The target is a DUF4440 domain-containing protein from Xanthomonadales.

Target sequence: MTTRAEILELERAFWQAMVDQQPTKAAALLPEKASMVSMYGVHHFSPAEYVAMAEQGTARVTGFSFSDEEVFFPIDDVAILTYKVRQNFEVDGKPQEMICFDSTTWAKRDGKWLAAAHTETPAQQGKPA

Starting nanobody, numbered sequentially along the chain: EVQLVESGGGLVRAGGSLRLSCAASLRTFFSGALAAGWFRQDPGKEREFVAAIWWRDGSTSYPDSVKGRFTISKDNARNAVYLQMNNLKPEDTAVYYCAVKVPVLWVNALSTYWGQGTQVTVSS

In silico complex, binder last:
Amino acid sequence: MTTRAEILELERAFWQAMVDQQPTKAAALLPEKASMVSMYGVHHFSPAEYVAMAEQGTARVTGFSFSDEEVFFPIDDVAILTYKVRQNFEVDGKPQEMICFDSTTWAKRDGKWLAAAHTETPAQQGKPA
Amino acid sequence: EVQLVESGGGLVRAGGSLRLSCAASLRTFFSGALAAGWFRQDPGKEREFVAAIWWRDGSTSYPDSVKGRFTISKDNARNAVYLQMNNLKPEDTAVYYCAVKVPVLWVNALSTYWGQGTQVTVSS
Repeated sequence: MTTRAEILELERAFWQAMVDQQPTKAAALLPEKASMVSMYGVHHFSPAEYVAMAEQGTARVTGFSFSDEEVFFPIDDVAILTYKVRQNFEVDGKPQEMICFDSTTWAKRDGKWLAAAHTETPAQQGKPA
Repeated sequence: EVQLVESGGGLVRAGGSLRLSCAASLRTFFSGALAAGWFRQDPGKEREFVAAIWWRDGSTSYPDSVKGRFTISKDNARNAVYLQMNNLKPEDTAVYYCAVKVPVLWVNALSTYWGQGTQVTVSS
């Protein structure tokens, strides 16, 4: 029943909520324990913690563009989405752009898909060490 | 809502000492931090860097104007950052702000969170 397009729509809704500065809409897509793994470490958080952090910081997401999207369902109630994202942000009034390789694990509970785990890996820029 | 709350400011004579504290209302806030610092601002002037500490290795940085007199430290257990200010001078008079850089949840970006400020006044 759930399609690739539906999972992509959910992922885009999360990113659009960040762009629209509506953290409660993004948090509505999170389970009570969500995780992120990035170059800055491993973070576990609740929807309430997500909103608290998003409301007070000086960084904001200003745009995004996905490419190379793949979705697969290892079981019916779990979807794994991988993609490349060109993301734009404003940090202390200065625009920045970054290309990352992302994954999101979506899990369905009680008829609702929730983003349980998200990872971002920066695309390598410049020469290797 | 995350709040950083500074304390420990006040009025002190030149040559004296004060210890500033910065605590977060969210208990786990500092566990994800990359760096913390102190900044100060006189009325009508730009905010000036005073001290920084990197969370991973504990390394610190200071401008020449305070080096040797001020020390930044952190306490993970108490979820707090401190600024020990010794041999205070009238030119150290300012509002002191705590700042913390923390990863944005969901994206590879850092956000800065600022406290409300605490007044330090150094009299001659």

All structures here are computed, and each effect on binding is a judgment drawn from the predicted interface, not a measurement.

What happens if the binder's glycine 32 goes to aspartate in CDR1, with leucine 105 to phenylalanine and valine 107 to phenylalanine in CDR3?

Result: Computed binding goes down sharply, and no reliable complex emerges. In the parent, here the starting design, Leu105 rests against the target's His43, Phe45, Tyr50 and Met53, while Val107 meets its Trp15, Met18, Val61 and Gln87. Two new rings may crowd these sites, but the added charge could also matter.

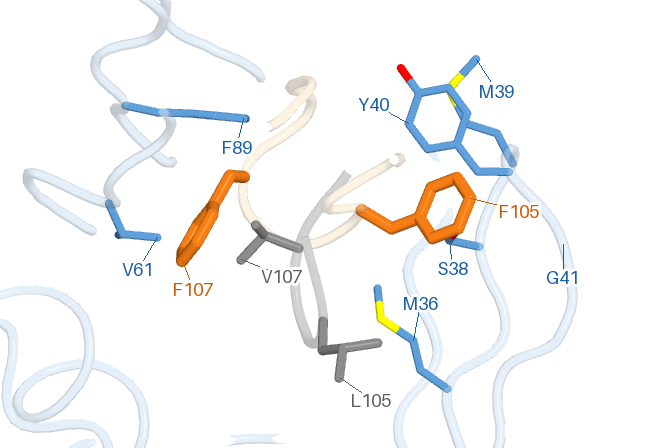
Leucine 105 and valine 107 to phenylalanine, overlaid on the parent's pose near target Met36, Tyr40 and Phe89, with old side chains gray, new ones orange and target residues blue. Here and below, any dashes link polar atoms that lie close in one sampled model; the text follows the consensus of the predictions, so the two can differ.

How does the binder respond to phenylalanine 29 to isoleucine and valine 102 to leucine?

Result: Computed binding falls a long way, again without a dependable pose. Both original side chains, one in CDR1 and one in CDR3, lean on the target's Met53. The replacements are still hydrophobic, so shape may be the issue.

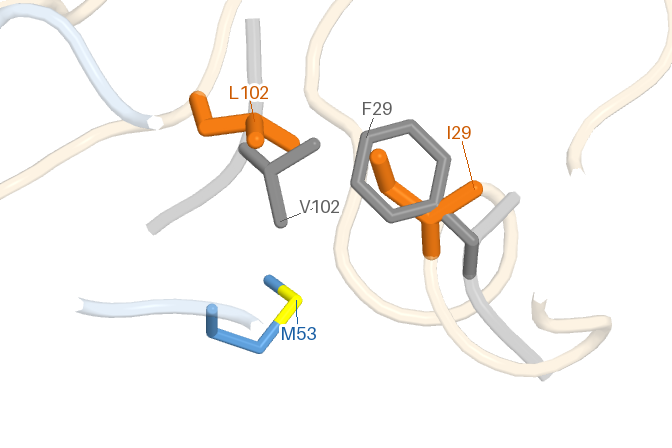
Phenylalanine 29 to isoleucine and valine 102 to leucine, overlaid on the parent's pose beside target Met53.

What about three CDR3 replacements: leucine 105 to isoleucine, asparagine 108 to aspartate and tyrosine 113 to tryptophan?

Result: Computed binding goes down, and the nanobody docks differently. In the parent, Asn108 hydrogen-bonds to the target's Glu120 and the backbone of Met39. Aspartate lacks the amide donor and could repel that glutamate; it ends up by target Ala54. Ile105 moves to the target's Trp15, Gln87 and Phe89, while Trp113 meets its Tyr40, giving up the tyrosine's hydrogen bond to the Met53 backbone.

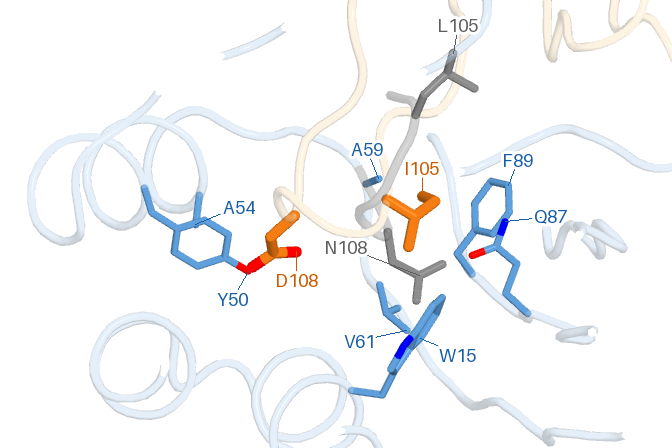
Asparagine 108 to aspartate and leucine 105 to isoleucine, with the parent overlaid on the variant's pose near target Trp15, Ala54 and Phe89.

Where do glycine 32 to serine and valine 107 to methionine take the binder?

Result: Computed binding drops steeply, in an altered pose. Met107 leaves the valine's site for the target's Met36, His43, Phe45 and Met53, much of the patch Leu105 occupied. Ser32 touches target Tyr40, whereas the glycine only grazed His43. The longer methionine may fit poorly where a compact valine sat.

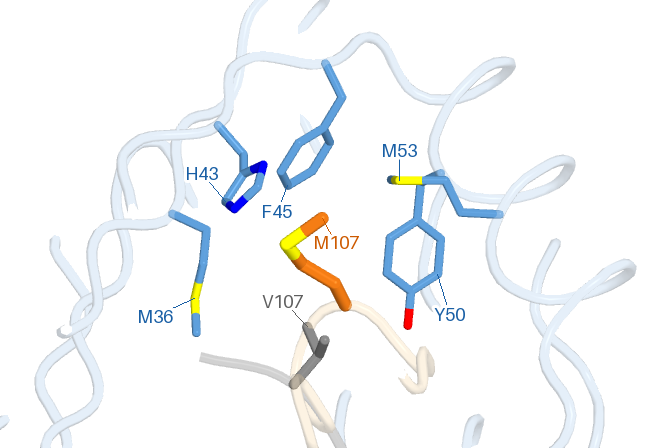
Valine 107 to methionine, with the parent overlaid on the variant's pose near target Met36, His43 and Phe45.

What follows from glycine 32 to asparagine with serine 111 to tryptophan?

Result: Computed binding goes down as the binder reorients. The small hydroxyl of Ser111 hydrogen-bonds to the backbone of the target's Thr58 and Ala59, a job a bulky indole is unlikely to take over. Trp111 lands on target His43, and Asn32 on target Pro122. Every variant so far that gives position 32 a side chain has fared worse, though each has other replacements too.

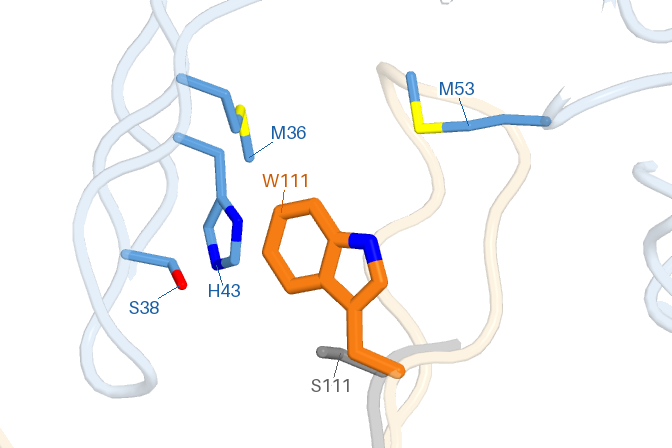
Serine 111 to tryptophan, with the parent overlaid on the variant's pose near target Met36, His43 and Met53.

How does leucine 105 to phenylalanine fare alongside tyrosine 113 to leucine?

Result: There is a large fall in computed binding, and the binder finds no convincing placement. Tyr113 lies against the target's Met53, Gln56 and Gly57 and hydrogen-bonds to the Met53 backbone. A leucine side chain cannot make that bond, which may contribute.

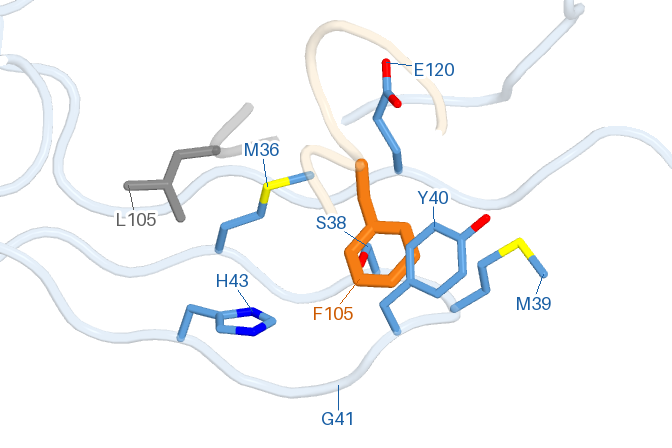
Leucine 105 to phenylalanine, overlaid on the parent's pose near target Met36, Tyr40 and His43.

And phenylalanine 29 to leucine, leucine 105 to phenylalanine and tyrosine 113 to lysine?

Result: Computed binding goes up, and this variant becomes the parent with all three replacements. Leu29 stays on the target's Met53, and Phe105 keeps the leucine's four partners, so a ring at 105 can be accommodated after all. Lys113 hydrogen-bonds to the backbone of target Ala52, Met53 and Glu55, at the end of a helix. Exposed carbonyls there suit a positive amine, making this a plausible, though not isolated, source of the gain. The binder's Gln3 and Leu26 also pick up target Ala52.

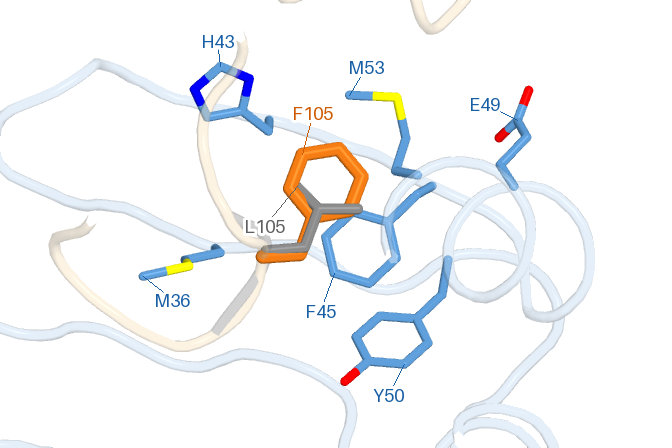
Leucine 105 to phenylalanine among target His43, Phe45, Tyr50 and Met53.

What comes of threonine 28 to isoleucine in CDR1 and proline 103 to glycine in CDR3?

Result: Computed binding goes down heavily, and the pose changes. Thr28 touched the target's Glu49, but Ile28 has no lasting partner. Pro103 sat against target His43, whereas Gly103 just brushes Ala59. Trading a rigid proline for a flexible glycine may loosen the loop.

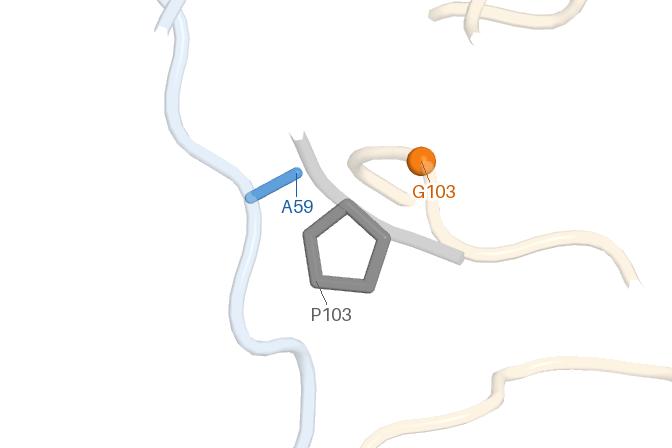
Proline 103 to glycine, with the parent overlaid on the variant's pose near target Ala59.

What if the binder takes leucine 26 to isoleucine and phenylalanine 105 to tyrosine?

Result: Computed binding holds about level, so the parent stays. Ile26 still touches the target's Ala52, and Tyr105 keeps its His43, Phe45, Tyr50 and Met53. That patch appears to tolerate an extra hydroxyl with no evident benefit.

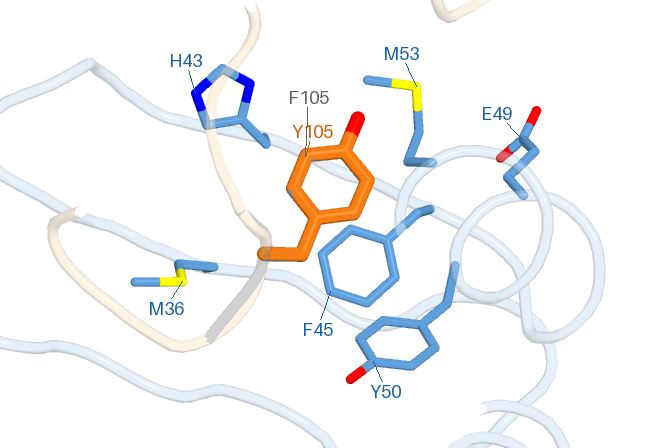
Phenylalanine 105 to tyrosine among target His43, Phe45, Tyr50 and Met53.

How about phenylalanine 105 to isoleucine with asparagine 108 to phenylalanine?

Result: This pair sends computed binding far down. Ile105 leaves the aromatic patch and makes only glancing contact with the target's Met18. Phe108 has no stable partner, losing the asparagine's hydrogen bonds and its packing against target Met39, Met98 and Pro122. A nonpolar ring seems a poor substitute at a site built around polar contacts.

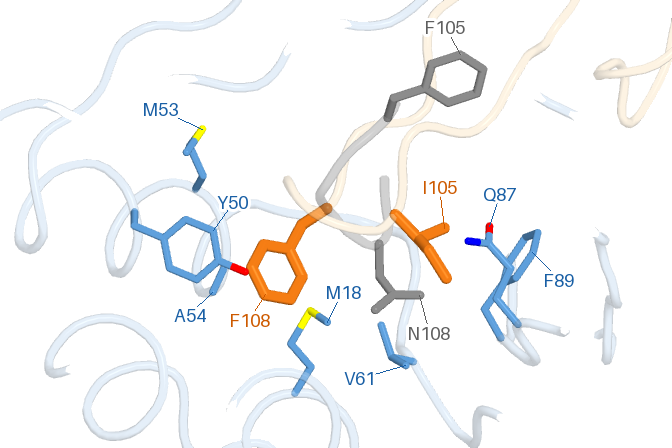
Asparagine 108 to phenylalanine and phenylalanine 105 to isoleucine, with the parent overlaid on the variant's pose near target Met18, Tyr50 and Phe89.

What is the effect of leucine 34 to isoleucine in CDR1 and alanine 109 to glycine in CDR3?

Result: Computed binding falls sharply, with the nanobody in another orientation. Leu34 packed against the target's Tyr40, and Ala109 against its Phe89. Now Ile34 takes target Phe89 and Val91, while Gly109 skims Gly57 and Ala59. Even a lost methyl or a shifted branch may be enough to unsettle the fit.

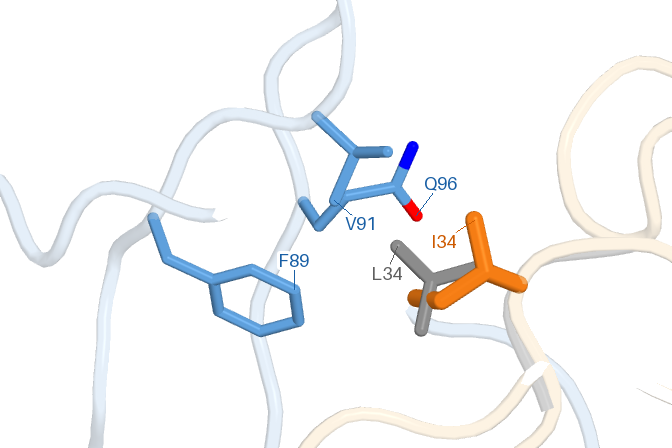
Leucine 34 to isoleucine, with the parent overlaid on the variant's pose near target Phe89, Val91 and Gln96.

What do leucine 29 to serine and serine 111 to asparagine do?

Result: Computed binding goes down by a wide margin. Asn111 preserves the hydrogen bonds to the backbone of target Thr58 and Ala59, but Ser29 loses the leucine's contact with target Met53. The binder's Glu1, Gln3 and Leu26 lose contacts along that edge too. This suggests that shedding the hydrophobic side chain at 29 is the costlier change.

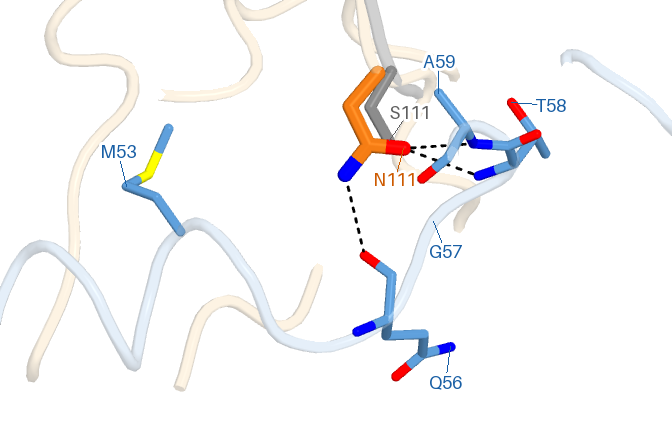
Serine 111 to asparagine beside target Gly57, Thr58 and Ala59.

Where does CDR3 end up with phenylalanine 105 to aspartate, alanine 109 to valine and threonine 112 to histidine?

Result: Computed binding drops greatly, and no trustworthy pose remains. Aspartate would put a charge into the largely hydrophobic patch around the target's Phe45 and Met53, a likely penalty. The other replacements add bulk where Ala109 meets target Phe89 and where Thr112 pairs its backbone with target Thr58.

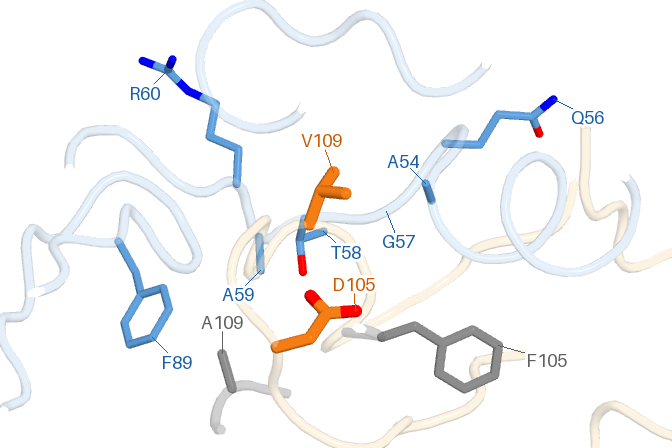
Phenylalanine 105 to aspartate and alanine 109 to valine, overlaid on the parent's pose near target Ala54, Thr58 and Phe89.

What happens with the binder's valine 104 to serine, tryptophan 106 to arginine and leucine 110 to glutamate?

Result: Computed binding goes down steeply, and the docking shifts. Trp106 fills a pocket lined by the target's Phe14, Trp15, Met18, Leu30, Thr104, Ala115 and His118. Arg106 forms a salt bridge with target Glu11 but keeps only Phe14 and His118 from that lining. Glu110 trades target Tyr40 for hydrogen bonds to Thr58 and Ala59, and Ser104 loses the valine's faint contacts. The new polar bonds apparently cannot repay the lost hydrophobic packing.

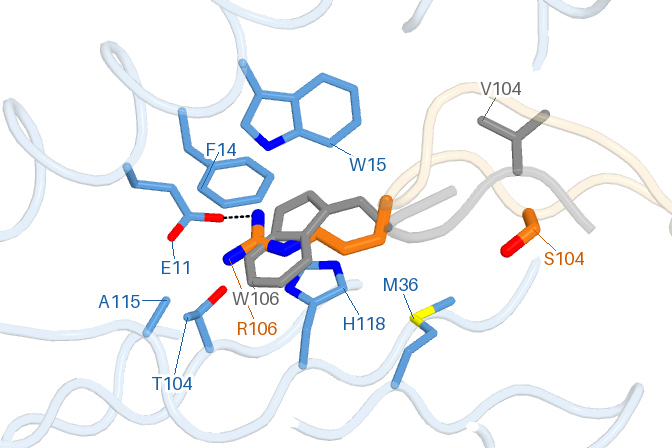
Tryptophan 106 to arginine and valine 104 to serine near target Glu11, Phe14 and His118.

How do phenylalanine 105 to tyrosine, asparagine 108 to threonine and threonine 112 to tyrosine work together?

Result: The decline in computed binding is large. Tyr105 keeps its partners and was tolerated earlier, which points toward the other two replacements. Thr108 still bonds to the target's Glu120 but loses the hydrogen bond to Met39 and the packing against Met98 and Pro122. Tyr112 retains only part of the threonine's hold on target Thr58. The binder's Glu1, Gln3 and Leu26 also lose contacts.

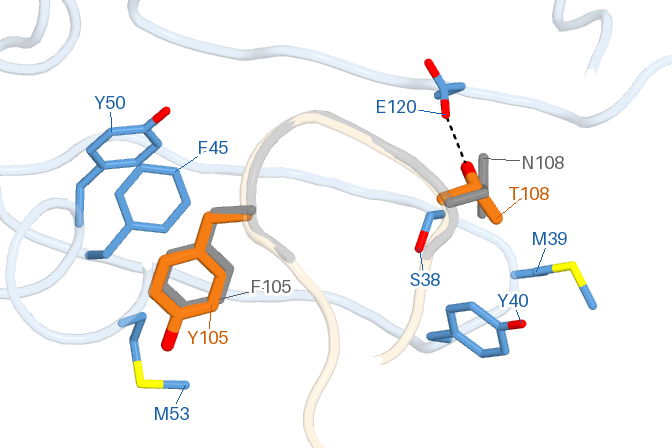
Asparagine 108 to threonine and phenylalanine 105 to tyrosine near target Met39, Phe45 and Glu120.

What about leucine 26 to threonine and threonine 28 to arginine, both in CDR1?

Result: Computed binding goes down a great deal. Thr26 slips off the target's Ala52, and Arg28 touches target Glu49 without forming a salt bridge. The binder's Glu1 and Gln3 lose hydrogen bonds, though its Lys101 gains a salt bridge with target Asp92. These contacts do not fully explain so large a drop.

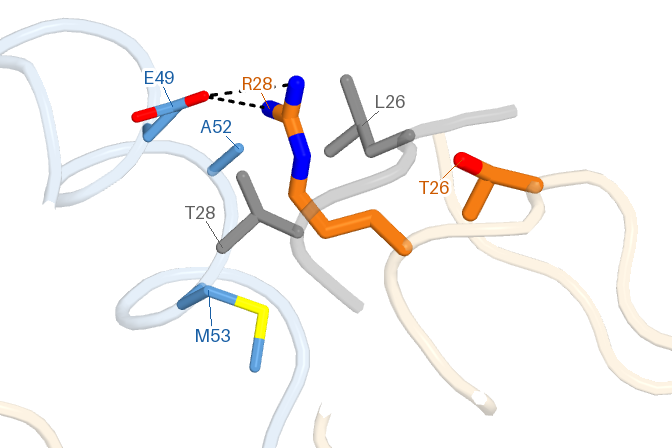
Threonine 28 to arginine and leucine 26 to threonine near target Glu49, Ala52 and Met53.

What comes of threonine 28 to isoleucine with phenylalanine 105 to leucine?

Result: Computed binding goes up, and both replacements are kept. Leu105, the starting residue, retains the same four partners. Ile28 extends the threonine's contact with target Glu49 to Phe45 and Met53, plausibly covering more of the hydrophobic patch. The binder's Pro103 also gains Met53, while its Leu26 lets go of Ala52. Isoleucine 28 can therefore fit, hinting that glycine 103 was the problem in their earlier pairing.

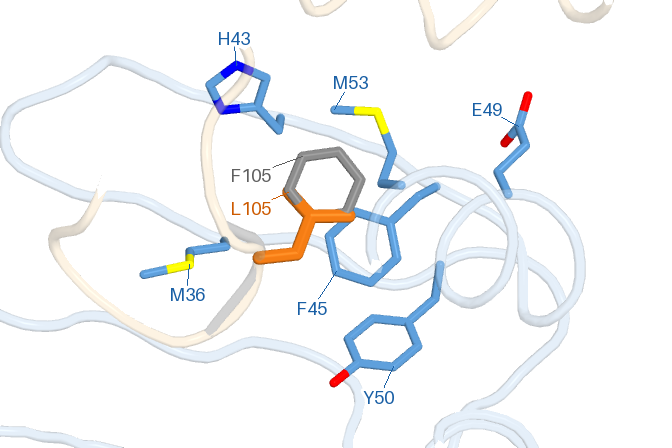
Phenylalanine 105 to leucine among target His43, Phe45, Tyr50 and Met53.

This variant is the best overall, with a confidently predicted interface and computed binding far above the start. Its net replacements are threonine 28 to isoleucine, phenylalanine 29 to leucine and tyrosine 113 to lysine.

Final sequence: EVQLVESGGGLVRAGGSLRLSCAASLRILFSGALAAGWFRQDPGKEREFVAAIWWRDGSTSYPDSVKGRFTISKDNARNAVYLQMNNLKPEDTAVYYCAVKVPVLWVNALSTKWGQGTQVTVSS

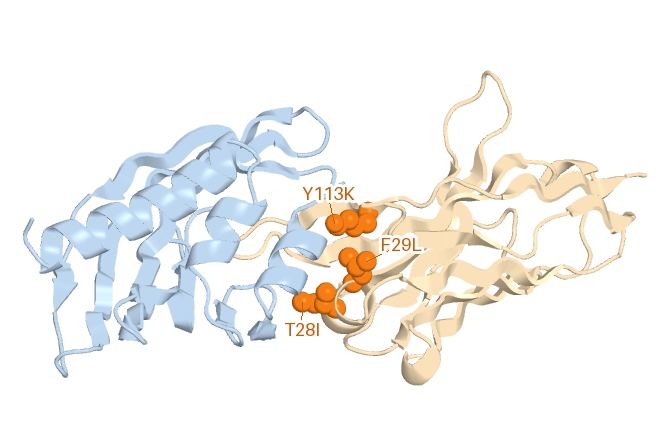
The final complex, with the target pale blue, the binder pale orange and side chains that differ from the start as orange spheres.

For this target, the predictions favor a hydrophobic CDR3 tip. The binder's Trp106 fills the pocket by target Phe14, Trp15 and His118, with a compact Val107 beside it and Ala109 against target Phe89. Binder position 105 takes leucine or, in the right context, an aromatic ring against the target's His43, Phe45, Tyr50 and Met53. The binder's Ile28, Val102 and Pro103 add nonpolar cover on Met53, while its Leu34 and Leu110 rest on target Tyr40.

Around that core, the predictions favor well-placed hydrogen bonds: binder Asn108 to target Met39 and Glu120, Ser111 and Thr112 to the target's Thr58 and Ala59 stretch, and Lys113 to the helix end at target Ala52, Met53 and Glu55. They argue against charges at binder positions 105, 106 and 110, isoleucine at 105, serine at 29, larger side chains at 32 and 107, glycine at 103 or 109, and replacing Asn108. Since every variant combines replacements, each of these cautions remains an inference.